User: The target is the chromophore lyase CpcT/CpeT from Paulinella chromatophora. Where does this antibody Fv sit on it?

Target: MSASLSQLVHQLSARFNNQQQAFDNPPLYAHIVVNCRPLVHLLPGSLLIEQSYAMDPLKPYRIRVLRAQTRDEKLIIFSYSLSDEQKYWGSVYEPERMLKIEEKDLQAIEGCNYIVRKKNSNFIGEVEPGCRCLVDRKGVTTYIVSKFELTNKGEMRTLDRGHNPVTHEQLWGSLGGVFEFNRTTDFSKEIPYDWIEEWKK

Starting Fv: VH: QVQLVQSGSELKKPGASVKVSCKASGYTFTSYDMNWVRQAPGQGLEWMGWINPRTGDTTYAQGFTGRFVFSLDTSVSTAYLQISSLKAEDTAVYYCAREWFSGYEDFDYWGQGTLVTVSS VL: DIQLTQSPSFLSASVGDRVTITCRASQGIDYYLAWYQQKPGKAPKLLIYYASNLQSGVPSRFSGSGSGTEFTLTISSLQPEDFATYYCQQYNNWPTFGGGTKVEIK

Predicted starting complex, target first:
Amino acid sequence: MSASLSQLVHQLSARFNNQQQAFDNPPLYAHIVVNCRPLVHLLPGSLLIEQSYAMDPLKPYRIRVLRAQTRDEKLIIFSYSLSDEQKYWGSVYEPERMLKIEEKDLQAIEGCNYIVRKKNSNFIGEVEPGCRCLVDRKGVTTYIVSKFELTNKGEMRTLDRGHNPVTHEQLWGSLGGVFEFNRTTDFSKEIPYDWIEEWKK
Amino acid sequence: QVQLVQSGSELKKPGASVKVSCKASGYTFTSYDMNWVRQAPGQGLEWMGWINPRTGDTTYAQGFTGRFVFSLDTSVSTAYLQISSLKAEDTAVYYCAREWFSGYEDFDYWGQGTLVTVSS
Amino acid sequence: DIQLTQSPSFLSASVGDRVTITCRASQGIDYYLAWYQQKPGKAPKLLIYYASNLQSGVPSRFSGSGSGTEFTLTISSLQPEDFATYYCQQYNNWPTFGGGTKVEIK
């Protein structure tokens, strides 16, 4: 389990881009950049994630802190929001700004954690069941269904959808298929050695 | 719209072979695994295995590791199930089913099924 | 292999009834369980995945619950179009299906 946690964090620690998909399929797929980078000064497994349109990389439409851990012999990615999110936009490109994020700035988001399992050489993560991950989008409250796959070759596939909490009708998100990302920058060498040692215990 | 359209029913004699096709449309064929599921008359559902259309990798369920072969033609977004040395107990409806992401998932879209009847 | 046992195998009910079907796994499968509806001559249709998540386009009278080894599909008020056979399927590993539950009109 500790080897799988380390591998998960290594594979998450990257910049991902769906440029080929977006270029080949306008307007079906937006051109997205996902940056996921270790917060080396926080608790082990902490990652800053920023998701942006490629044309506007310093204005992410989503910024979160993730924390990958083993709980009860399961891989879990805990999701945290940041107090004052806009203050930290673009920090994923500037390590000195990332260091200003503190534990007190993190607020756990109930129902929005990912349950992760390893299948062959791949990781598959899905927001915990129960339809409890509520987000407001375009003026409407929805629950999010979110799933990702990470391959050992640096590929990432994602699906994000919002559903009506009463009718369960999909109101937004992927109708044409999954987003398909390639790894464009590797941040895994930034992972602190003491995180790896802590996971071995 | 996601669709899986299978080839028509087949009537075969014992010892023959059959090849069932499953043509996919409405999604990127290489982004989802293709599964085969068997249902004998009056019986439940039985998973036969899957094929990854991006890599060609296959997994066959126990009991399906001999006479059953999965294959693909990605140029026409089609998966195939070939059954050789047909036996009477191979009489069943055979479904293709799309897997959400890679292997060992739920099946969100199914083909209409292909009845294969094996009788002397 | 993970075996799934559904109960009951047959269920007779009237329109408007609350129907409960159970699925028990031979070992823990966390939340990796799906429910399918199948009508005669038709392919199975996904109703519930991840134990409790309703598939898009499925009426809200259907609900799923459970984790680990015990799972339940509930139809809160049975409708004429709900008379069918229901299957559970685990996908914690190598997929396996339950034996099915046929819901018939009383």

Advisor: It covers a stretch of strands and neighbouring loops, where charged target residues such as R117, E126, K147 and R157 mingle with nonpolar I124, P129 and V178. Numbering is sequential along each chain. All structures and outcomes here are computed, not measured, and may be mistaken.

User: Light-chain Y50 lies against target E126, E128 and P129, while N53 grazes the P129 loop. Does Y50W with N53T strengthen or weaken the complex?

Advisor: It is predicted to do neither, so the starting design stays. Tryptophan covers target I115, E126 and P129, and its hydrogen bond goes to the backbone of V127 instead of E126. One aromatic seems to stand in for another.

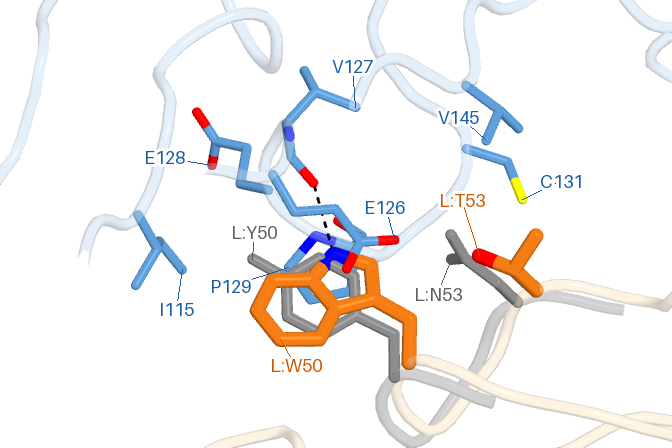
Light-chain Y50W and N53T near target E126, V127 and P129, with old side chains gray, new ones orange and target residues blue. These views use one predicted model apiece and draw its polar contacts as dashes; some don't hold up in repeat predictions, and the text doesn't count them.

User: Does light-chain N53I, beside that same loop, strengthen the binder's hold?

Advisor: No, predicted binding gets much weaker. Isoleucine meets target V145, while light-chain Y31 leaves target I115. The position may prefer a polar side chain, though these contacts hardly explain so large a drop.

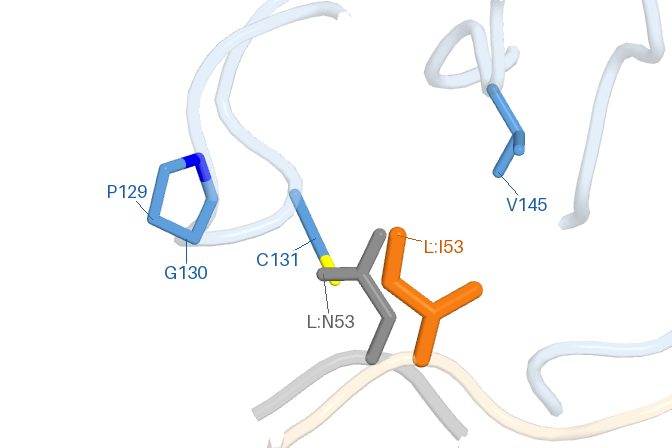
Light-chain N53I near target P129, C131 and V145.

User: Heavy-chain W100 rests on target K147 and L159, and F101 on target F148 and R157. Can W100D and F101W, with light-chain N53T, be regarded as beneficial?

Advisor: No, they are predicted to be highly detrimental, and no reliable pose emerges. Replacing a broad ring with a small acid may remove central packing, but that change is not isolated.

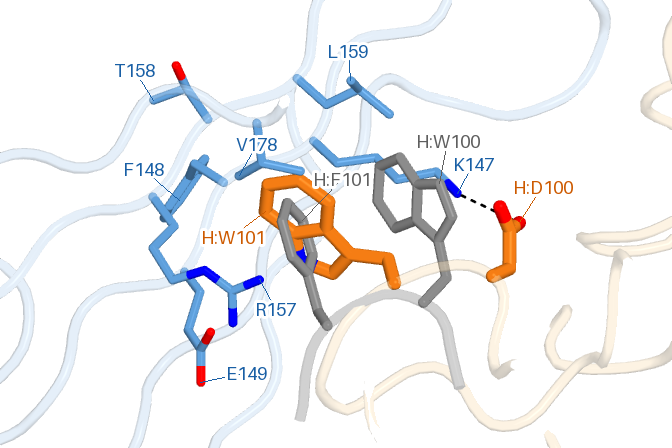
Heavy-chain W100D and F101W near target K147, F148, R157 and L159.

User: Light-chain N93 has no stable target contact. Would N93D be worth keeping alongside light-chain N53T?

Advisor: Not especially; modelled binding barely changes. Threonine settles against target C131, and aspartate only brushes target K119, probably too loosely for a useful charge pair.

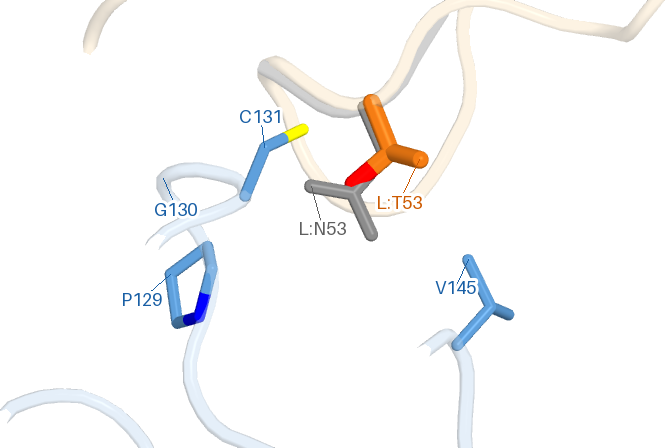
Light-chain N53T near target P129, C131 and V145.

User: Heavy-chain S31 hydrogen-bonds to target E180 and, through its backbone, to target R157. Would S31T with light-chain N53T raise or lower binding relative to the running best?

Advisor: Lower it slightly, by the prediction. Heavy-chain T31 keeps both bonds and adds packing on target V178. However, heavy-chain E105 now sits near target E126, and repulsion between these acids may offset the gain.

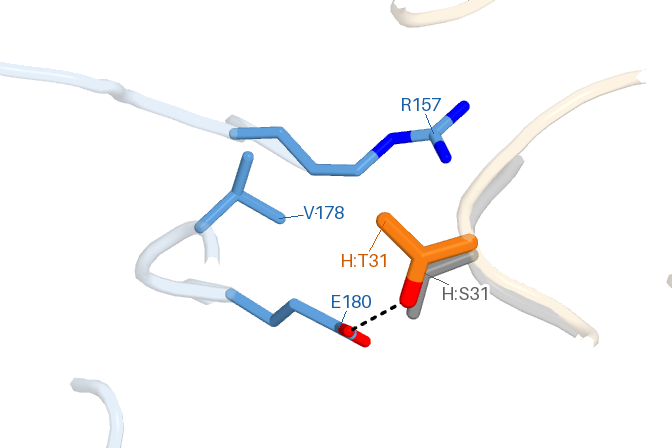
Heavy-chain S31T near target R157, V178 and E180.

User: Heavy-chain S102 hydrogen-bonds to target E149, while heavy-chain E99 and D106 lack lasting target contacts. Do E99G, S102G and D106E, with light-chain N53T, strengthen or weaken the complex?

Advisor: They greatly strengthen the modelled complex, making this variant the running best. Heavy-chain G102 only skims the target, and G99 and E106 make no firm contact, while light-chain T53 meets target C131. Heavy-chain F101 gains a backbone hydrogen bond to target K147, although salt bridges are lost elsewhere. The glycines may let CDR-H3 settle differently, but no single change can take the credit.

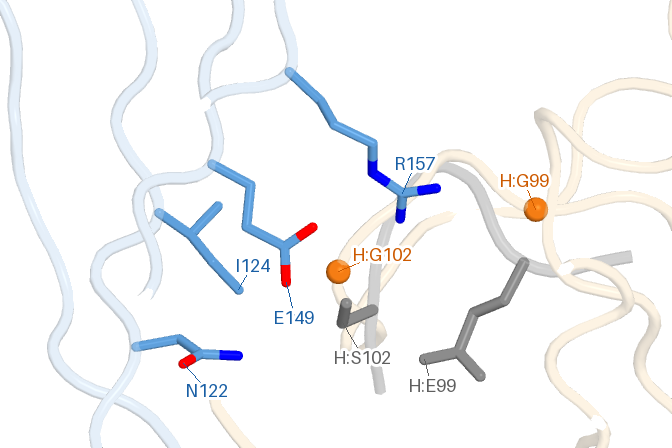
Heavy-chain S102G and E99G, shown with target I124, E149 and R157.

User: Heavy-chain S31 now touches target V178, heavy-chain W100 and F101 both meet target K147 and L159, and light-chain Y32 holds target R117. Do heavy-chain S31F, W100Y and F101K with light-chain Y32Q tighten the hold?

Advisor: No, computed binding is far weaker, with no dependable placement. Losing the rings at heavy-chain 101 and light-chain 32 may cost packing, and lysine may be unwelcome near target K147 and R157.

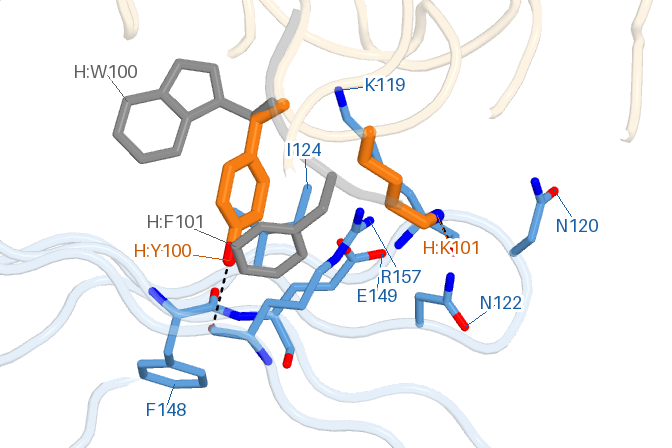
Heavy-chain F101K and W100Y near target I124, F148 and R157, with the old binder overlaid on the new pose.

User: Heavy-chain S31 and Y104 lean on target V178 and K119, respectively, and light-chain Y50 and L54 on target P129 and H168. Would heavy-chain S31M and Y104D with light-chain Y50I and L54S benefit engagement?

Advisor: No, the predicted effect is severely detrimental, and the new contacts are uncertain. Removing two tyrosines and a leucine plausibly strips packing from several patches at once.

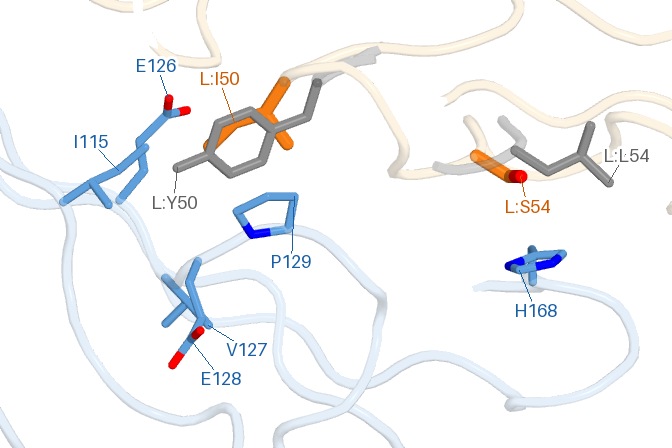
Light-chain Y50I and L54S near target E126, P129 and H168.

User: Heavy-chain F101 nestles among target K147, F148 and R157, and light-chain T53 touches target C131. Heavy-chain E105 and light-chain W94 have no regular target partners. Are heavy-chain F101Y and E105Y with light-chain T53R and W94H worth keeping?

Advisor: Yes, predicted binding improves, and this becomes the running best. The pose shifts: heavy-chain Y101 hydrogen-bonds to target N122 and the K119 backbone, and heavy-chain Y105 covers target I124 and K147. Light-chain R53 forms a salt bridge with target E126, while light-chain H94 stays unengaged. The added hydroxyl, ring and complementary charge may all contribute.

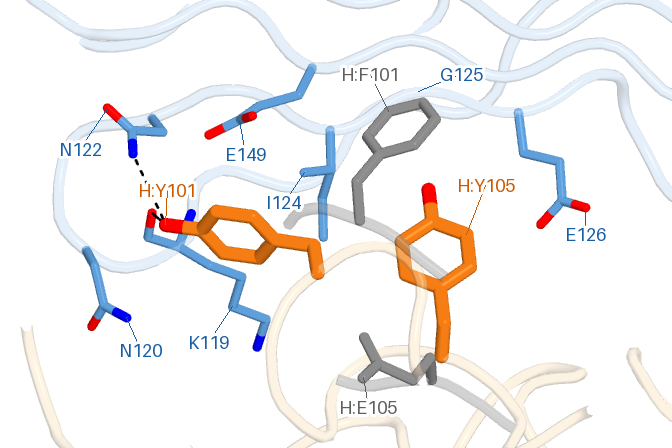
Heavy-chain F101Y and E105Y near target K119, N122 and I124.

User: Heavy-chain S31 and Y32 both touch target V178, and the serine bonds to target R157 and E180. Would S31V with Y32D raise or lower binding?

Advisor: They are expected to lower it sharply, leaving no trustworthy pose. Valine lacks serine's hydroxyl, and aspartate puts a charge where a ring meets nonpolar surface; either could be responsible.

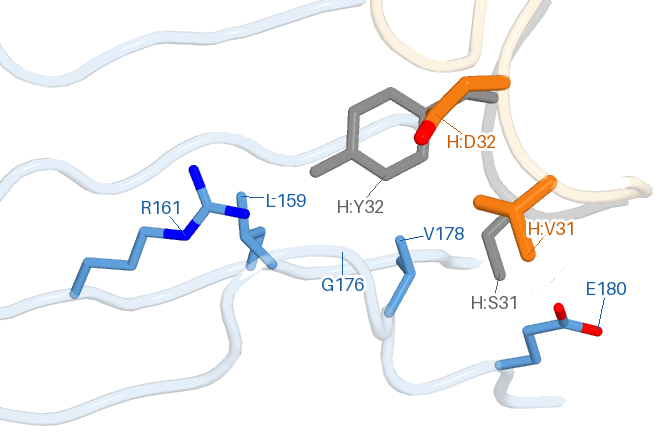
Heavy-chain S31V and Y32D near target R161, V178 and E180.

User: Light-chain Y50 still lies over target E126, E128 and P129, and the backbone of light-chain Y91 bonds to target R117. Does Y50R with Y91K strengthen or weaken the complex?

Advisor: It weakens the predicted complex greatly, and the pose is unresolved. Arginine may not replace the ring's packing despite the nearby acids, and lysine could repel target R117.

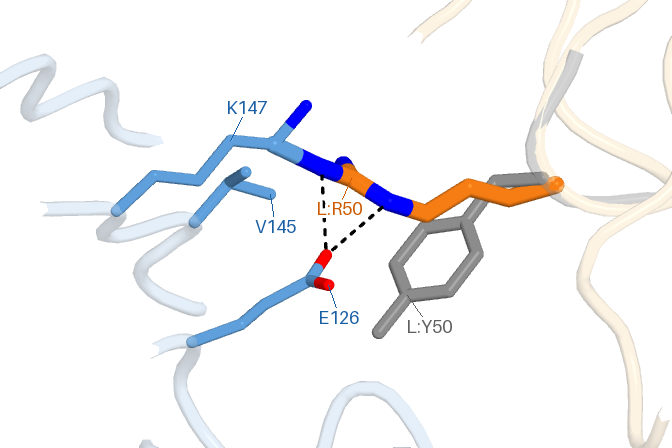
Light-chain Y50R near target E126, V145 and K147, with the old binder overlaid on the new pose.

User: Heavy-chain W100 spans a patch including target K147, F148, R157 and L159, while light-chain Q55 has no consistent contact. Does W100F with Q55E strengthen the hold?

Advisor: Yes, slightly in the prediction, so both join the running best. Phenylalanine keeps most of the packing and the backbone bond to target R157, and the glutamate finds no partner. Heavy-chain Y105 gains a hydrogen bond to the target G125 backbone. A smaller ring may help its neighbours seat, though the two changes are not separated.

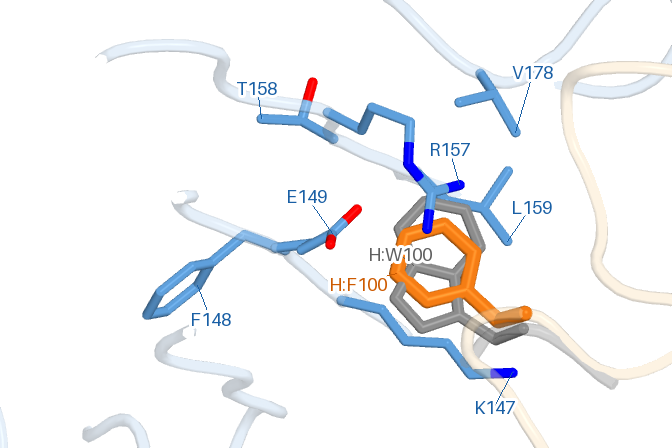
Heavy-chain W100F near target K147, F148, R157 and V178.

User: Heavy-chain Y101 and Y105 both touch target I124 and make the hydrogen bonds just described. Can Y101W with Y105Q be considered beneficial?

Advisor: No, the pair is computed to be detrimental. Tryptophan still covers target I124 and E149 but loses the bonds to K119 and N122, while glutamine only grazes target K147. Tyrosine's combination of ring and hydroxyl probably suits this patch better.

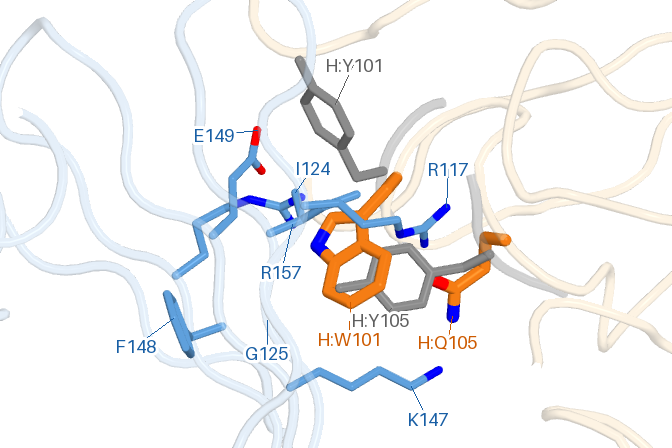
Heavy-chain Y101W and Y105Q near target I124, G125, K147 and E149.

User: Light-chain Y31 rests on target P129. Would Y31V raise or lower binding relative to the running best?

Advisor: Neither; expected binding is about the same, and tyrosine stays. Valine also reaches target P129, suggesting that a modest nonpolar contact suffices.

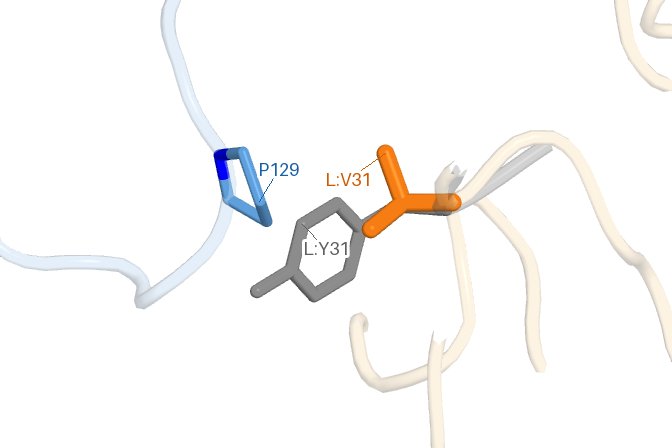
Light-chain Y31V beside target P129.

User: Which design is best overall?

Advisor: The one carrying heavy-chain E99G, W100F, F101Y, S102G, E105Y and D106E with light-chain N53R, Q55E and W94H. It is predicted to bind far better than the start, with a confidently modelled interface.

Final Fv: VH: QVQLVQSGSELKKPGASVKVSCKASGYTFTSYDMNWVRQAPGQGLEWMGWINPRTGDTTYAQGFTGRFVFSLDTSVSTAYLQISSLKAEDTAVYYCARGFYGGYYEFDYWGQGTLVTVSS VL: DIQLTQSPSFLSASVGDRVTITCRASQGIDYYLAWYQQKPGKAPKLLIYYASRLESGVPSRFSGSGSGTEFTLTISSLQPEDFATYYCQQYNNHPTFGGGTKVEIK

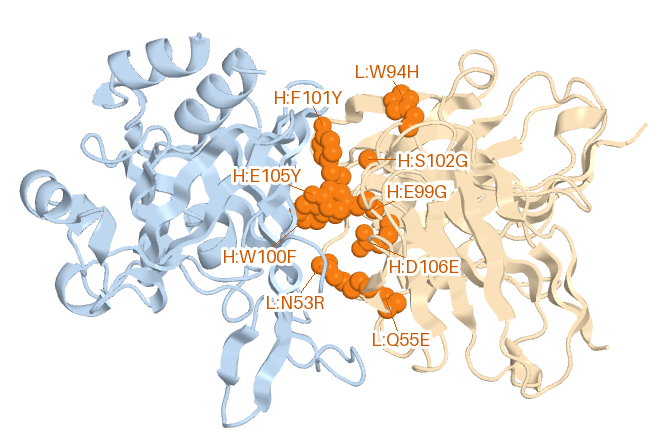
The final complex, with the target pale blue, the binder pale orange and side chains that differ from the start as orange spheres.

User: What does this target want from a binder?

Advisor: The predictions favor an aromatic heavy-chain CDR-H3: F100 against target K147, F148 and R157, and tyrosines at 101, 104 and 105 around target I124, with glycines at 99 and 102 possibly helping the loop fit. Heavy-chain S31 and Y32 supply a small hydrogen-bonding side chain and a ring beside target V178.

On the light chain, they favor a ring at 50 over target P129, Y32 against target R117, and L54 against target H168. Light-chain 53 appears to suit polar side chains, with arginine pairing with target E126, while light-chain 31 tolerates a smaller one.

They argue against isoleucine at light-chain 53 and against trading interface aromatics for charged residues. Every variant with such a trade fares far worse, although each carries other changes too.